The target is a 4Fe-4S Wbl-type domain-containing protein from Sphingomonadaceae: MNENDRRFLQGWGDELSPTLDENYELVTGMARVPVCVACPMAQWYKLEHPPSKPSEEPRQATLECFCTAYRGVMYDGRRVVTACDARLDALKSESGDLE

The starting antibody Fv, numbered sequentially along each chain, is: VH: DVQLQESGPSLVKPSQTLSLTCSVTGDSISSGLLSWIRKFPGNRLEYMGYVTSSGRTRYNPSLKSRISITRDTSKNQYYLDLNSVTTEDTATYYCANRNLDYWGQGTLVTVSA VL: DIVLTQSPATLSVTPGNSVSLSCRASQSINDYLHWYQQKSHESPRLLIKYASTLESGIPSRFSGSGSGTDFTLSINSVETEDFGMYFCQQGFTRLATFGGGTKLEIK

Folding the sequences together gives this model.
Amino acid sequence: MNENDRRFLQGWGDELSPTLDENYELVTGMARVPVCVACPMAQWYKLEHPPSKPSEEPRQATLECFCTAYRGVMYDGRRVVTACDARLDALKSESGDLE
Amino acid sequence: DVQLQESGPSLVKPSQTLSLTCSVTGDSISSGLLSWIRKFPGNRLEYMGYVTSSGRTRYNPSLKSRISITRDTSKNQYYLDLNSVTTEDTATYYCANRNLDYWGQGTLVTVSA
Amino acid sequence: DIVLTQSPATLSVTPGNSVSLSCRASQSINDYLHWYQQKSHESPRLLIKYASTLESGIPSRFSGSGSGTDFTLSINSVETEDFGMYFCQQGFTRLATFGGGTKLEIK
């Protein structure tokens, strides 16, 4: 994981969604951390991967993220969003009207 | 700067509840997550658990049935309750922020008859 | 649980000499390994974060290296103020774990 991703997680670690908080080792295990981990528009969910045969071991669980702004899956363990205008706009809306 | 300070009794009898307070002053801790850690005689450190700004908690499984971490947002205080203590709970208790870079000075709690 | 094994348990050194302290994790923790110093009657003090990043205000004679499972804290030219306990801590999981510590003492 590069230093920018570490700094990002360090700054936002307490504000993670319940799914990310409960499965934090699946976040720290990522090769790159998407900005979606700290985004109001992000809906995170965990996938279990049942084995093809009952005698096989299940694969490790994975995380995916649905983005309500772009209305699609924006993280599925492959490509990583590292910059996002919709996130920046959503963060401004959450801080509300600033004097 | 953030300052953290533990307070509470220094002596607790076996089977009682150990209750400690962490008072936070100065700049807010990073997003408000607060951790409790203890150091046993012999220099072994144990992470006990945390409470988030929204009140979610996670506890070390070795303590799960005995531990409760709570907060009072109006007082900027955080609380540790450890039930049914034994002499094995004798330790110095620390509170710390999420990143564990700000620690209180610690308070020694002795569990003795 | 992720177990961190520190070695040696005690390290005796003459001031001016250099030392290395070892921390080994029971599984990969990437670079989520942090180093602390604790002197008698003091709280732990963060020295190194993320295996190799020196914390602000820590002397440059301290350095860290490693990733995955094997980590090293190095002190170049130990000073008398450096004696005390050293702990490693993993931040890979939400519930941190600590190593058993290495006591650095004067030879």

All structures and binding effects here are computed predictions, not experimental results.

How does heavy S31->H + heavy R58->Y + light F92->N compare with the starting design?

Prediction: The mutant is strongly disfavored by the calculation, so the starting design remains the template, the design on which replacements are made. No reliable pose emerges. In the template, light F92 in CDR-L3 lies against target E25, T28 and G29, heavy R58 hydrogen-bonds to the target D21 backbone, and heavy S31 only grazes the target. Losing the aromatic ring may be costly, but the replacements cannot be judged separately.

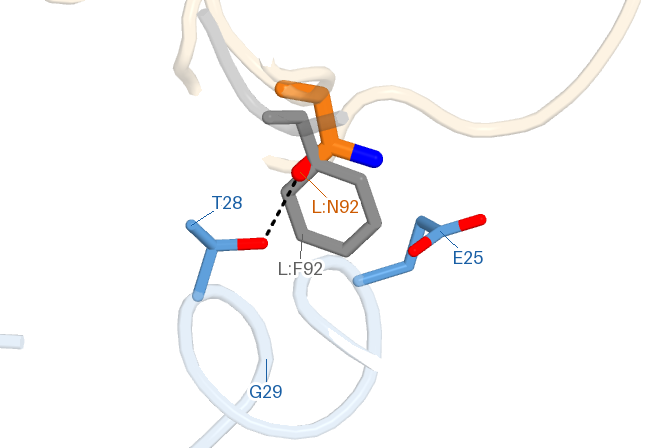
Light F92->N is shown with target E25, T28 and G29, with the old side chain gray, the new one orange and target residues blue. The close-ups each come from a single predicted structure, whose polar contacts are dashed; the description keeps to bonds found in a majority of the models.

What follows from heavy S31->G + heavy R58->Q + heavy N99->D?

Prediction: These replacements are predicted to improve binding, and the mutant becomes the template. Heavy Q58 keeps the bond to the target D21 backbone, while heavy G31 and D99 touch the target only lightly. The gains lie elsewhere in CDR-H2, where heavy T52 and S54 now hydrogen-bond to target E15, although heavy Y50 loses its bond to D21. A small repositioning of the loops may explain the benefit.

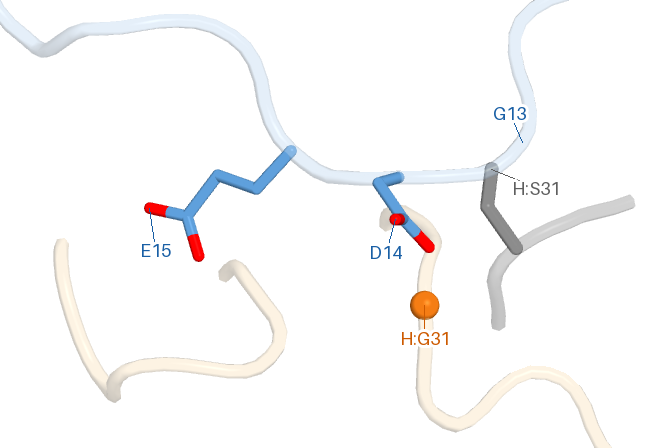
Heavy S31->G is shown with target G13, D14 and E15.

How does heavy T52->K + heavy R56->L + light Y32->W fare?

Prediction: The calculation favors this mutant, which is the new template. Heavy K52 takes over from R56 the salt bridges to target E15 and D21 and the bond to the L16 backbone, while heavy L56 rests against target P18 and E22. In CDR-L1, light W32 extends the tyrosine's contact with target M1 and T28 to R6, L9 and Q10. A positive charge among acidic residues and a broader ring across the helices are both plausible contributors.

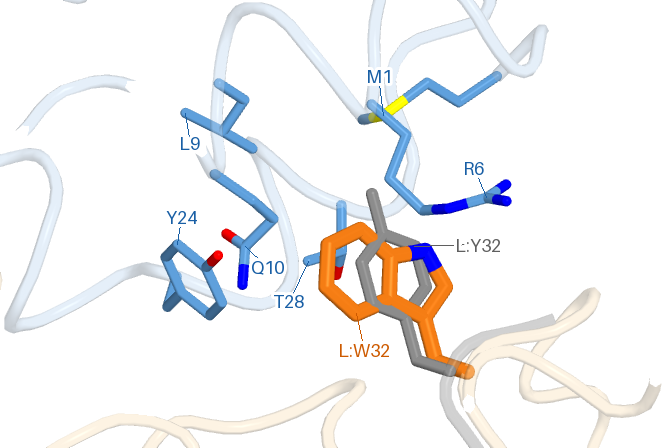
Light Y32->W is shown with target M1, R6, L9, Q10, Y24 and T28.

What does heavy G32->S + heavy Y50->F + heavy S54->I do?

Prediction: It is predicted to destabilize the complex greatly, and the template is kept. Heavy S54 hydrogen-bonded to target E15, but isoleucine has no hydroxyl and makes no lasting contact. Heavy K52 also loses its salt bridge to E15. Heavy positions 32 and 50 had only marginal contacts, so disruption around E15 is one possible cause.

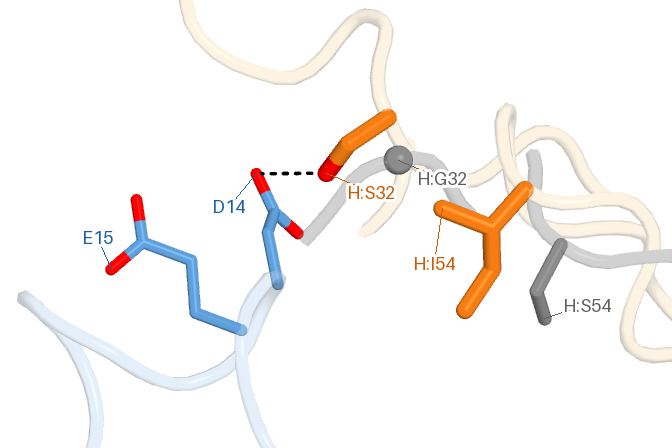
Heavy G32->S and heavy S54->I are shown with target D14 and E15.

What is expected of heavy G31->D + heavy K52->A + light F92->I?

Prediction: A large impairment of binding is predicted, leaving the template in place. Alanine at heavy 52 gives up the salt bridges to target E15 and D21. Light I92 holds on to target T28 but lacks the ring's reach to E25 and G29. Heavy D31 preserves the backbone bond to target G13, though it brings negative charge toward an acidic surface.

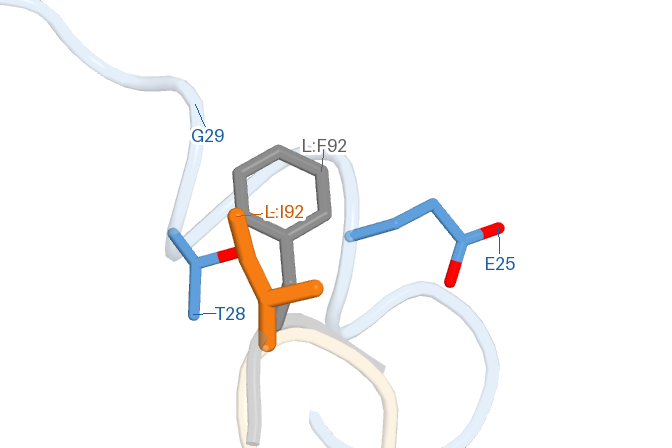
Light F92->I is shown with target E25, T28 and G29.

Where does heavy I29->S + heavy K52->N + heavy S54->L stand against the template?

Prediction: It is disfavored by the calculation and is set aside. Short, neutral heavy N52 only brushes target D21, and heavy L54 loses the serine's bonds to E15. Heavy position 29 had little contact to lose. New hydrogen bonds from heavy Y50 and S53 apparently do not make up for the missing salt bridges and E15 bonds.

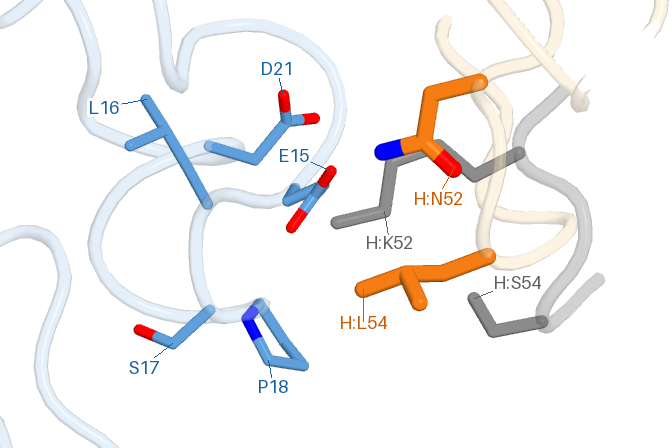
Heavy K52->N and heavy S54->L are shown with target E15, L16, S17, P18 and D21.

What happens with heavy L56->R + heavy R98->S + light Y50->A?

Prediction: The combination is predicted to stabilize the complex and is carried forward as the template. Heavy R56 keeps contact with target P18 and adds a salt bridge to D21. Heavy S98 in CDR-H3 gives up the arginine's bonds to the target Q10 and W12 backbone, and light A50 stays against target R6 but loses a bond to Q10.

The heavy chain also shifts its contacts: G31 bonds to the target D14 backbone instead of G13, L33 meets G13, and K52 leaves E15 and gains a bond to the G13 backbone. Both the new charge pair and the room freed by smaller side chains may help.

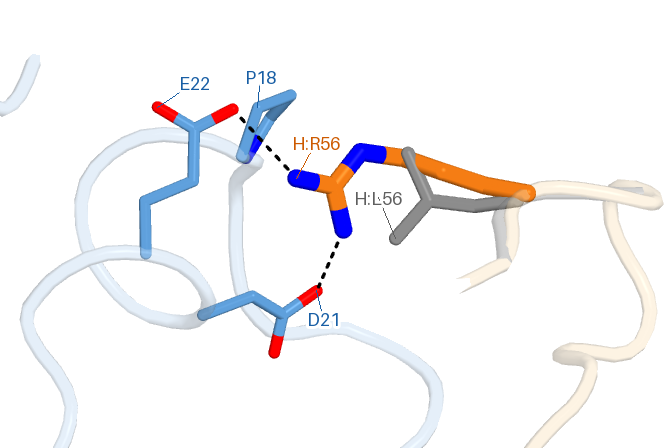
Heavy L56->R is shown with target P18, D21 and E22, with the old binder laid onto the new pose.

How does the complex respond to heavy K52->T + heavy Q58->R + light W32->G?

Prediction: Strong destabilization is predicted, so the template stays. Heavy K52 bonded to the backbone of target G13, D14 and L16 and paired with D21, whereas threonine scarcely reaches D14. Light G32 loses the whole tryptophan contact surface. Heavy R58 adds a bond to the target E22 backbone, which seems small compensation.

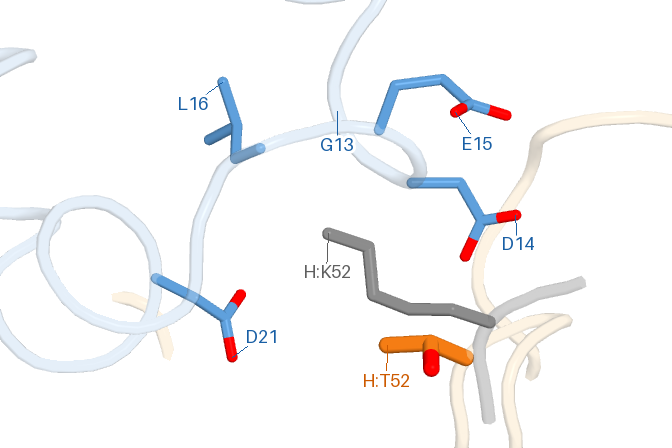
Heavy K52->T is shown with target G13, D14, E15, L16 and D21.

What is the effect of heavy L33->S + light D31->F + light R94->L?

Prediction: The calculation heavily disfavors this mutant, and it is dropped. Its pose is uncertain, so only the old contacts offer clues. Heavy L33 covered target G13 and D14, and light D31 paired with target R6. Light R94 paired with target D21, bonded to the G13 backbone and lay against Y24. Nonpolar side chains cannot supply those salt bridges, a likely part of the penalty.

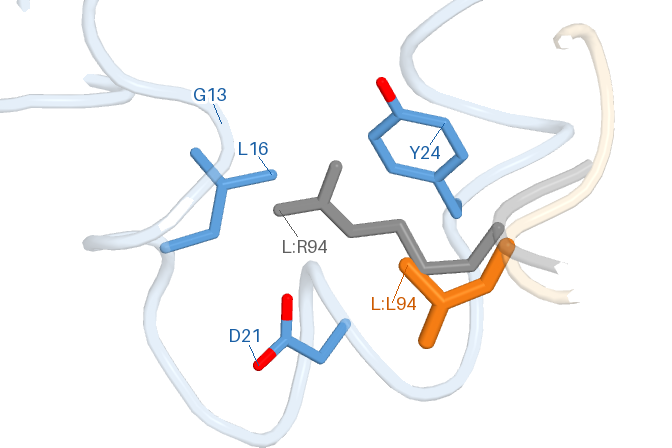
Light R94->L is shown with target G13, L16, D21 and Y24.

How does light D31->Q + light W32->R + light R94->W perform?

Prediction: Binding is predicted to be severely impaired, and the template is unchanged. The mutant cannot be placed on the target with confidence. Light Q31 and W94 lack the charges that paired with target R6 and D21. Light R32 would put a positive charge near R6 where the broad ring lay, so repulsion may add to the loss of packing.

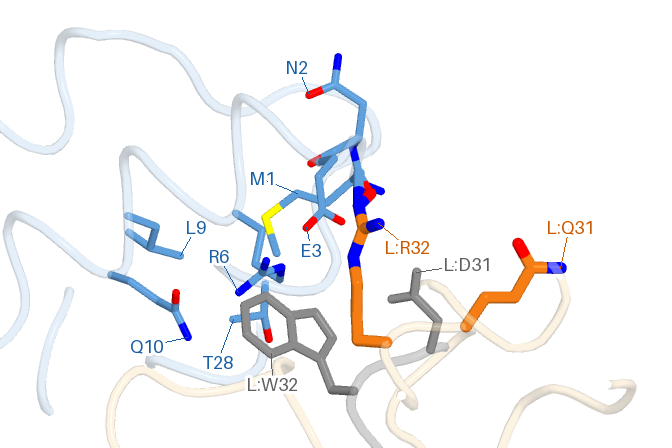
Light W32->R and light D31->Q are shown with target M1, N2, E3, R6, L9, Q10 and T28.

What about heavy K52->I + light W32->Y + light F92->Y?

Prediction: This mutant is strongly disfavored by the calculation and is not adopted. Again there is no dependable pose. Isoleucine cannot reproduce the polar bonds of heavy K52, and tyrosine at light 32 covered less of the target in earlier templates. Light Y92 adds only a hydroxyl, and whether that matters is hidden by the other replacements.

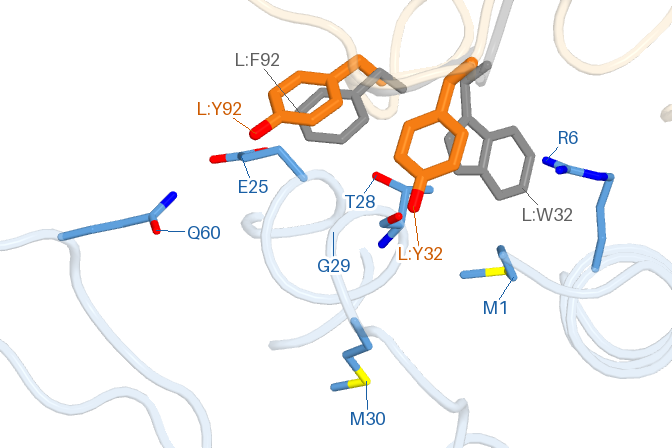
Light W32->Y and light F92->Y, laid onto the earlier design's pose, are shown with target M1, R6, E25, T28, G29, M30 and Q60.

What results from heavy S53->K + light D31->G + light G91->D?

Prediction: The replacements are predicted to impair binding, so the template holds. Heavy K53 keeps its backbone bond to target D14 but loses the serine's side-chain bond and forms no salt bridge. Light G31 gives up the charge pair with target R6, and light D91 makes only glancing contacts. The lysine result suggests that a positive charge needs suitable geometry even beside an acidic residue.

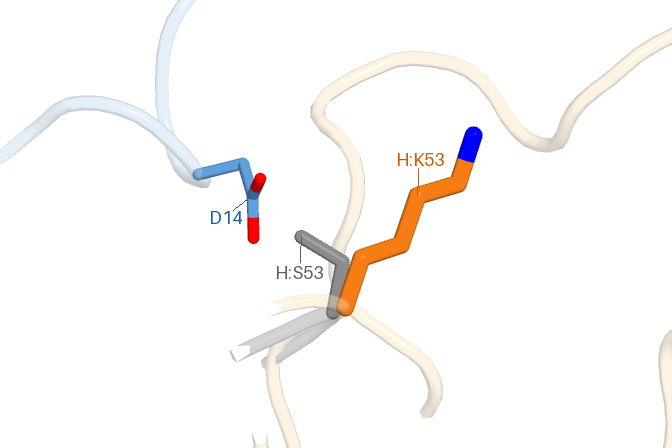
Heavy S53->K is shown with target D14.

How does heavy L33->P + heavy S53->N + light R94->K compare?

Prediction: It is predicted to destabilize the complex, and the template is retained. Most contacts survive: heavy P33 still meets target G13 and D14, heavy N53 still bonds to D14, and light K94 still engages D21 and Y24. The bond from light R94 to the target G13 backbone disappears, suggesting that arginine's branched tip offers more than charge. Proline could also strain CDR-H1.

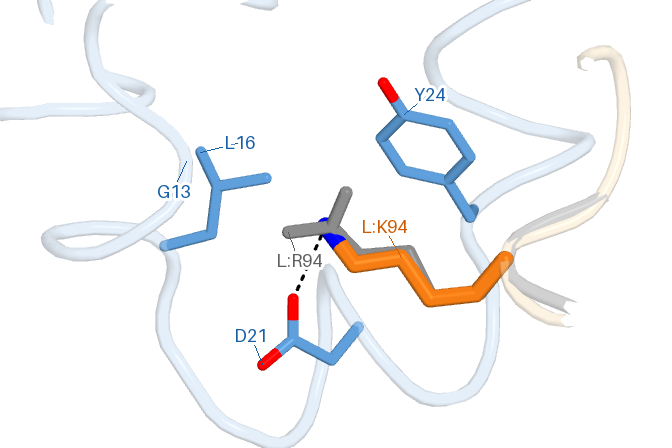
Light R94->K is shown with target G13, L16, D21 and Y24.

What does the calculation make of heavy S30->E + light G91->P + light F92->G?

Prediction: It strongly disfavors the mutant, and the template stays. No trustworthy pose is found. Glycine at light 92 removes the ring that covered target E25, T28 and G29, and proline beside it may reshape CDR-L3. Heavy S30 had no consistent contact, so the role of its replacement is unclear.

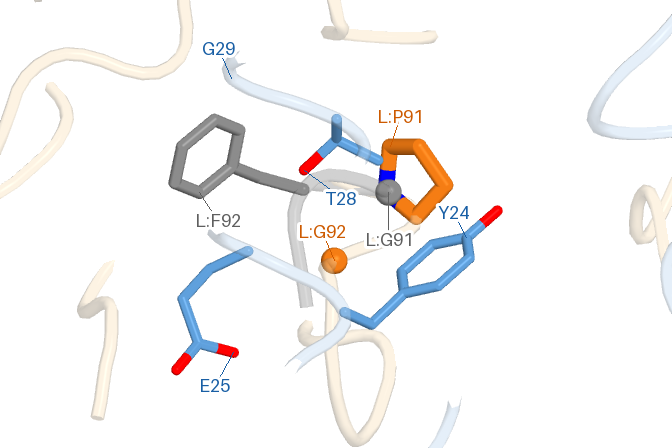
Light F92->G and light G91->P, laid onto the earlier design's pose, are shown with target Y24, E25, T28 and G29.

What comes of heavy G32->V + heavy Y50->V + heavy D99->L?

Prediction: A large loss of stability is predicted for the complex, so the mutant is not kept. The direct contacts explain little: heavy L99 still meets target Q10, and heavy positions 32 and 50 lose only faint contacts. However, heavy G31, L33 and K52 all lose contacts with target G13 or D14. The replaced residues may therefore help hold the binding loops in position.

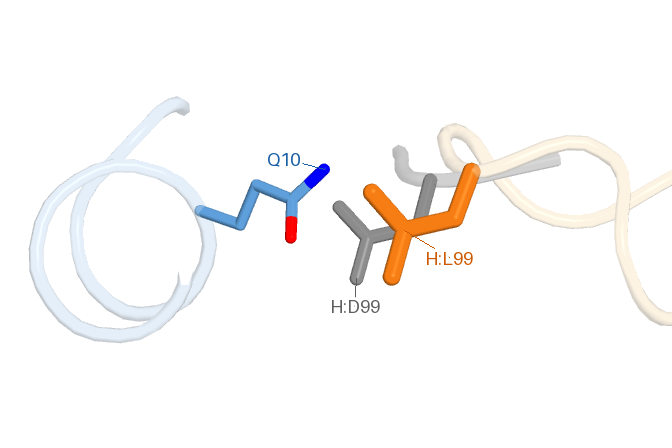
Heavy D99->L is shown with target Q10.

How does heavy Y50->K + heavy S53->R + light G91->R fare?

Prediction: This mutant is predicted to impair binding greatly, and the template stands. Heavy R53 trades the serine's bonds to target D14 for one to the G11 backbone. Heavy K50 finds no stable partner, and light R91 only skims the surface. Heavy G31, L33 and K52 again lose contacts with target G13 or D14, suggesting that the long side chains displace the loops.

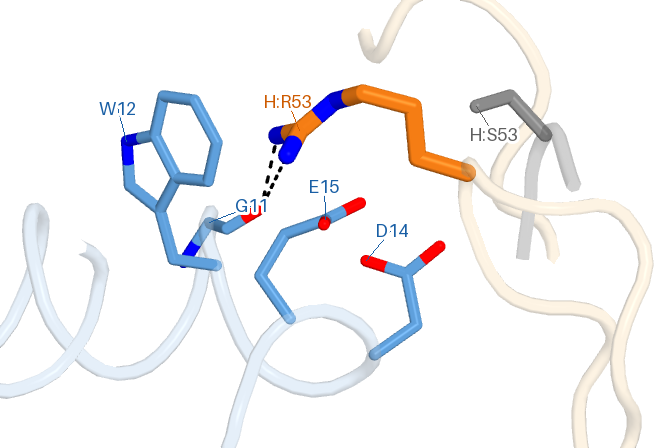
Heavy S53->R is shown with target G11, W12, D14 and E15, with the old binder laid onto the new pose.

The best design overall carries heavy S31->G + T52->K + R58->Q + R98->S + N99->D and light Y32->W + Y50->A, with heavy 56 restored to arginine. The calculation strongly favors it over the start and models its interface with confidence.

Its sequence is: VH: DVQLQESGPSLVKPSQTLSLTCSVTGDSISGGLLSWIRKFPGNRLEYMGYVKSSGRTQYNPSLKSRISITRDTSKNQYYLDLNSVTTEDTATYYCANSDLDYWGQGTLVTVSA VL: DIVLTQSPATLSVTPGNSVSLSCRASQSINDWLHWYQQKSHESPRLLIKAASTLESGIPSRFSGSGSGTDFTLSINSVETEDFGMYFCQQGFTRLATFGGGTKLEIK

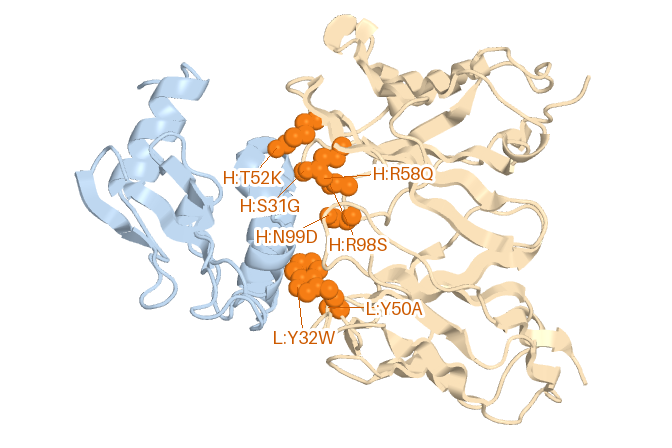
The whole final complex is shown with the target pale blue, the binder pale orange and side chains that differ from the start as orange spheres.

Because replacements came in groups, the preference at each position is an inference. The predictions favor long, positive side chains around target D21: lysine at heavy 52 and arginine at heavy 56 and light 94. Heavy K52 and light R94 also bond to the target backbone. Around target G13 and D14, the favored residues are glycine at heavy 31, leucine at heavy 33 and a small hydrogen-bonding serine at heavy 53. On the target's helices, the predictions favor broad rings, with light W32 spanning M1, R6, L9, Q10 and T28 and light F92 covering E25, T28 and G29, plus an acidic light D31 facing R6.

They argue against shrinking those rings, removing those charges or placing long basic side chains at heavy 53. They also favor leaving heavy G32, heavy Y50 and light G91 alone, since every mutant altering one of them is disfavored despite how little they touch the target.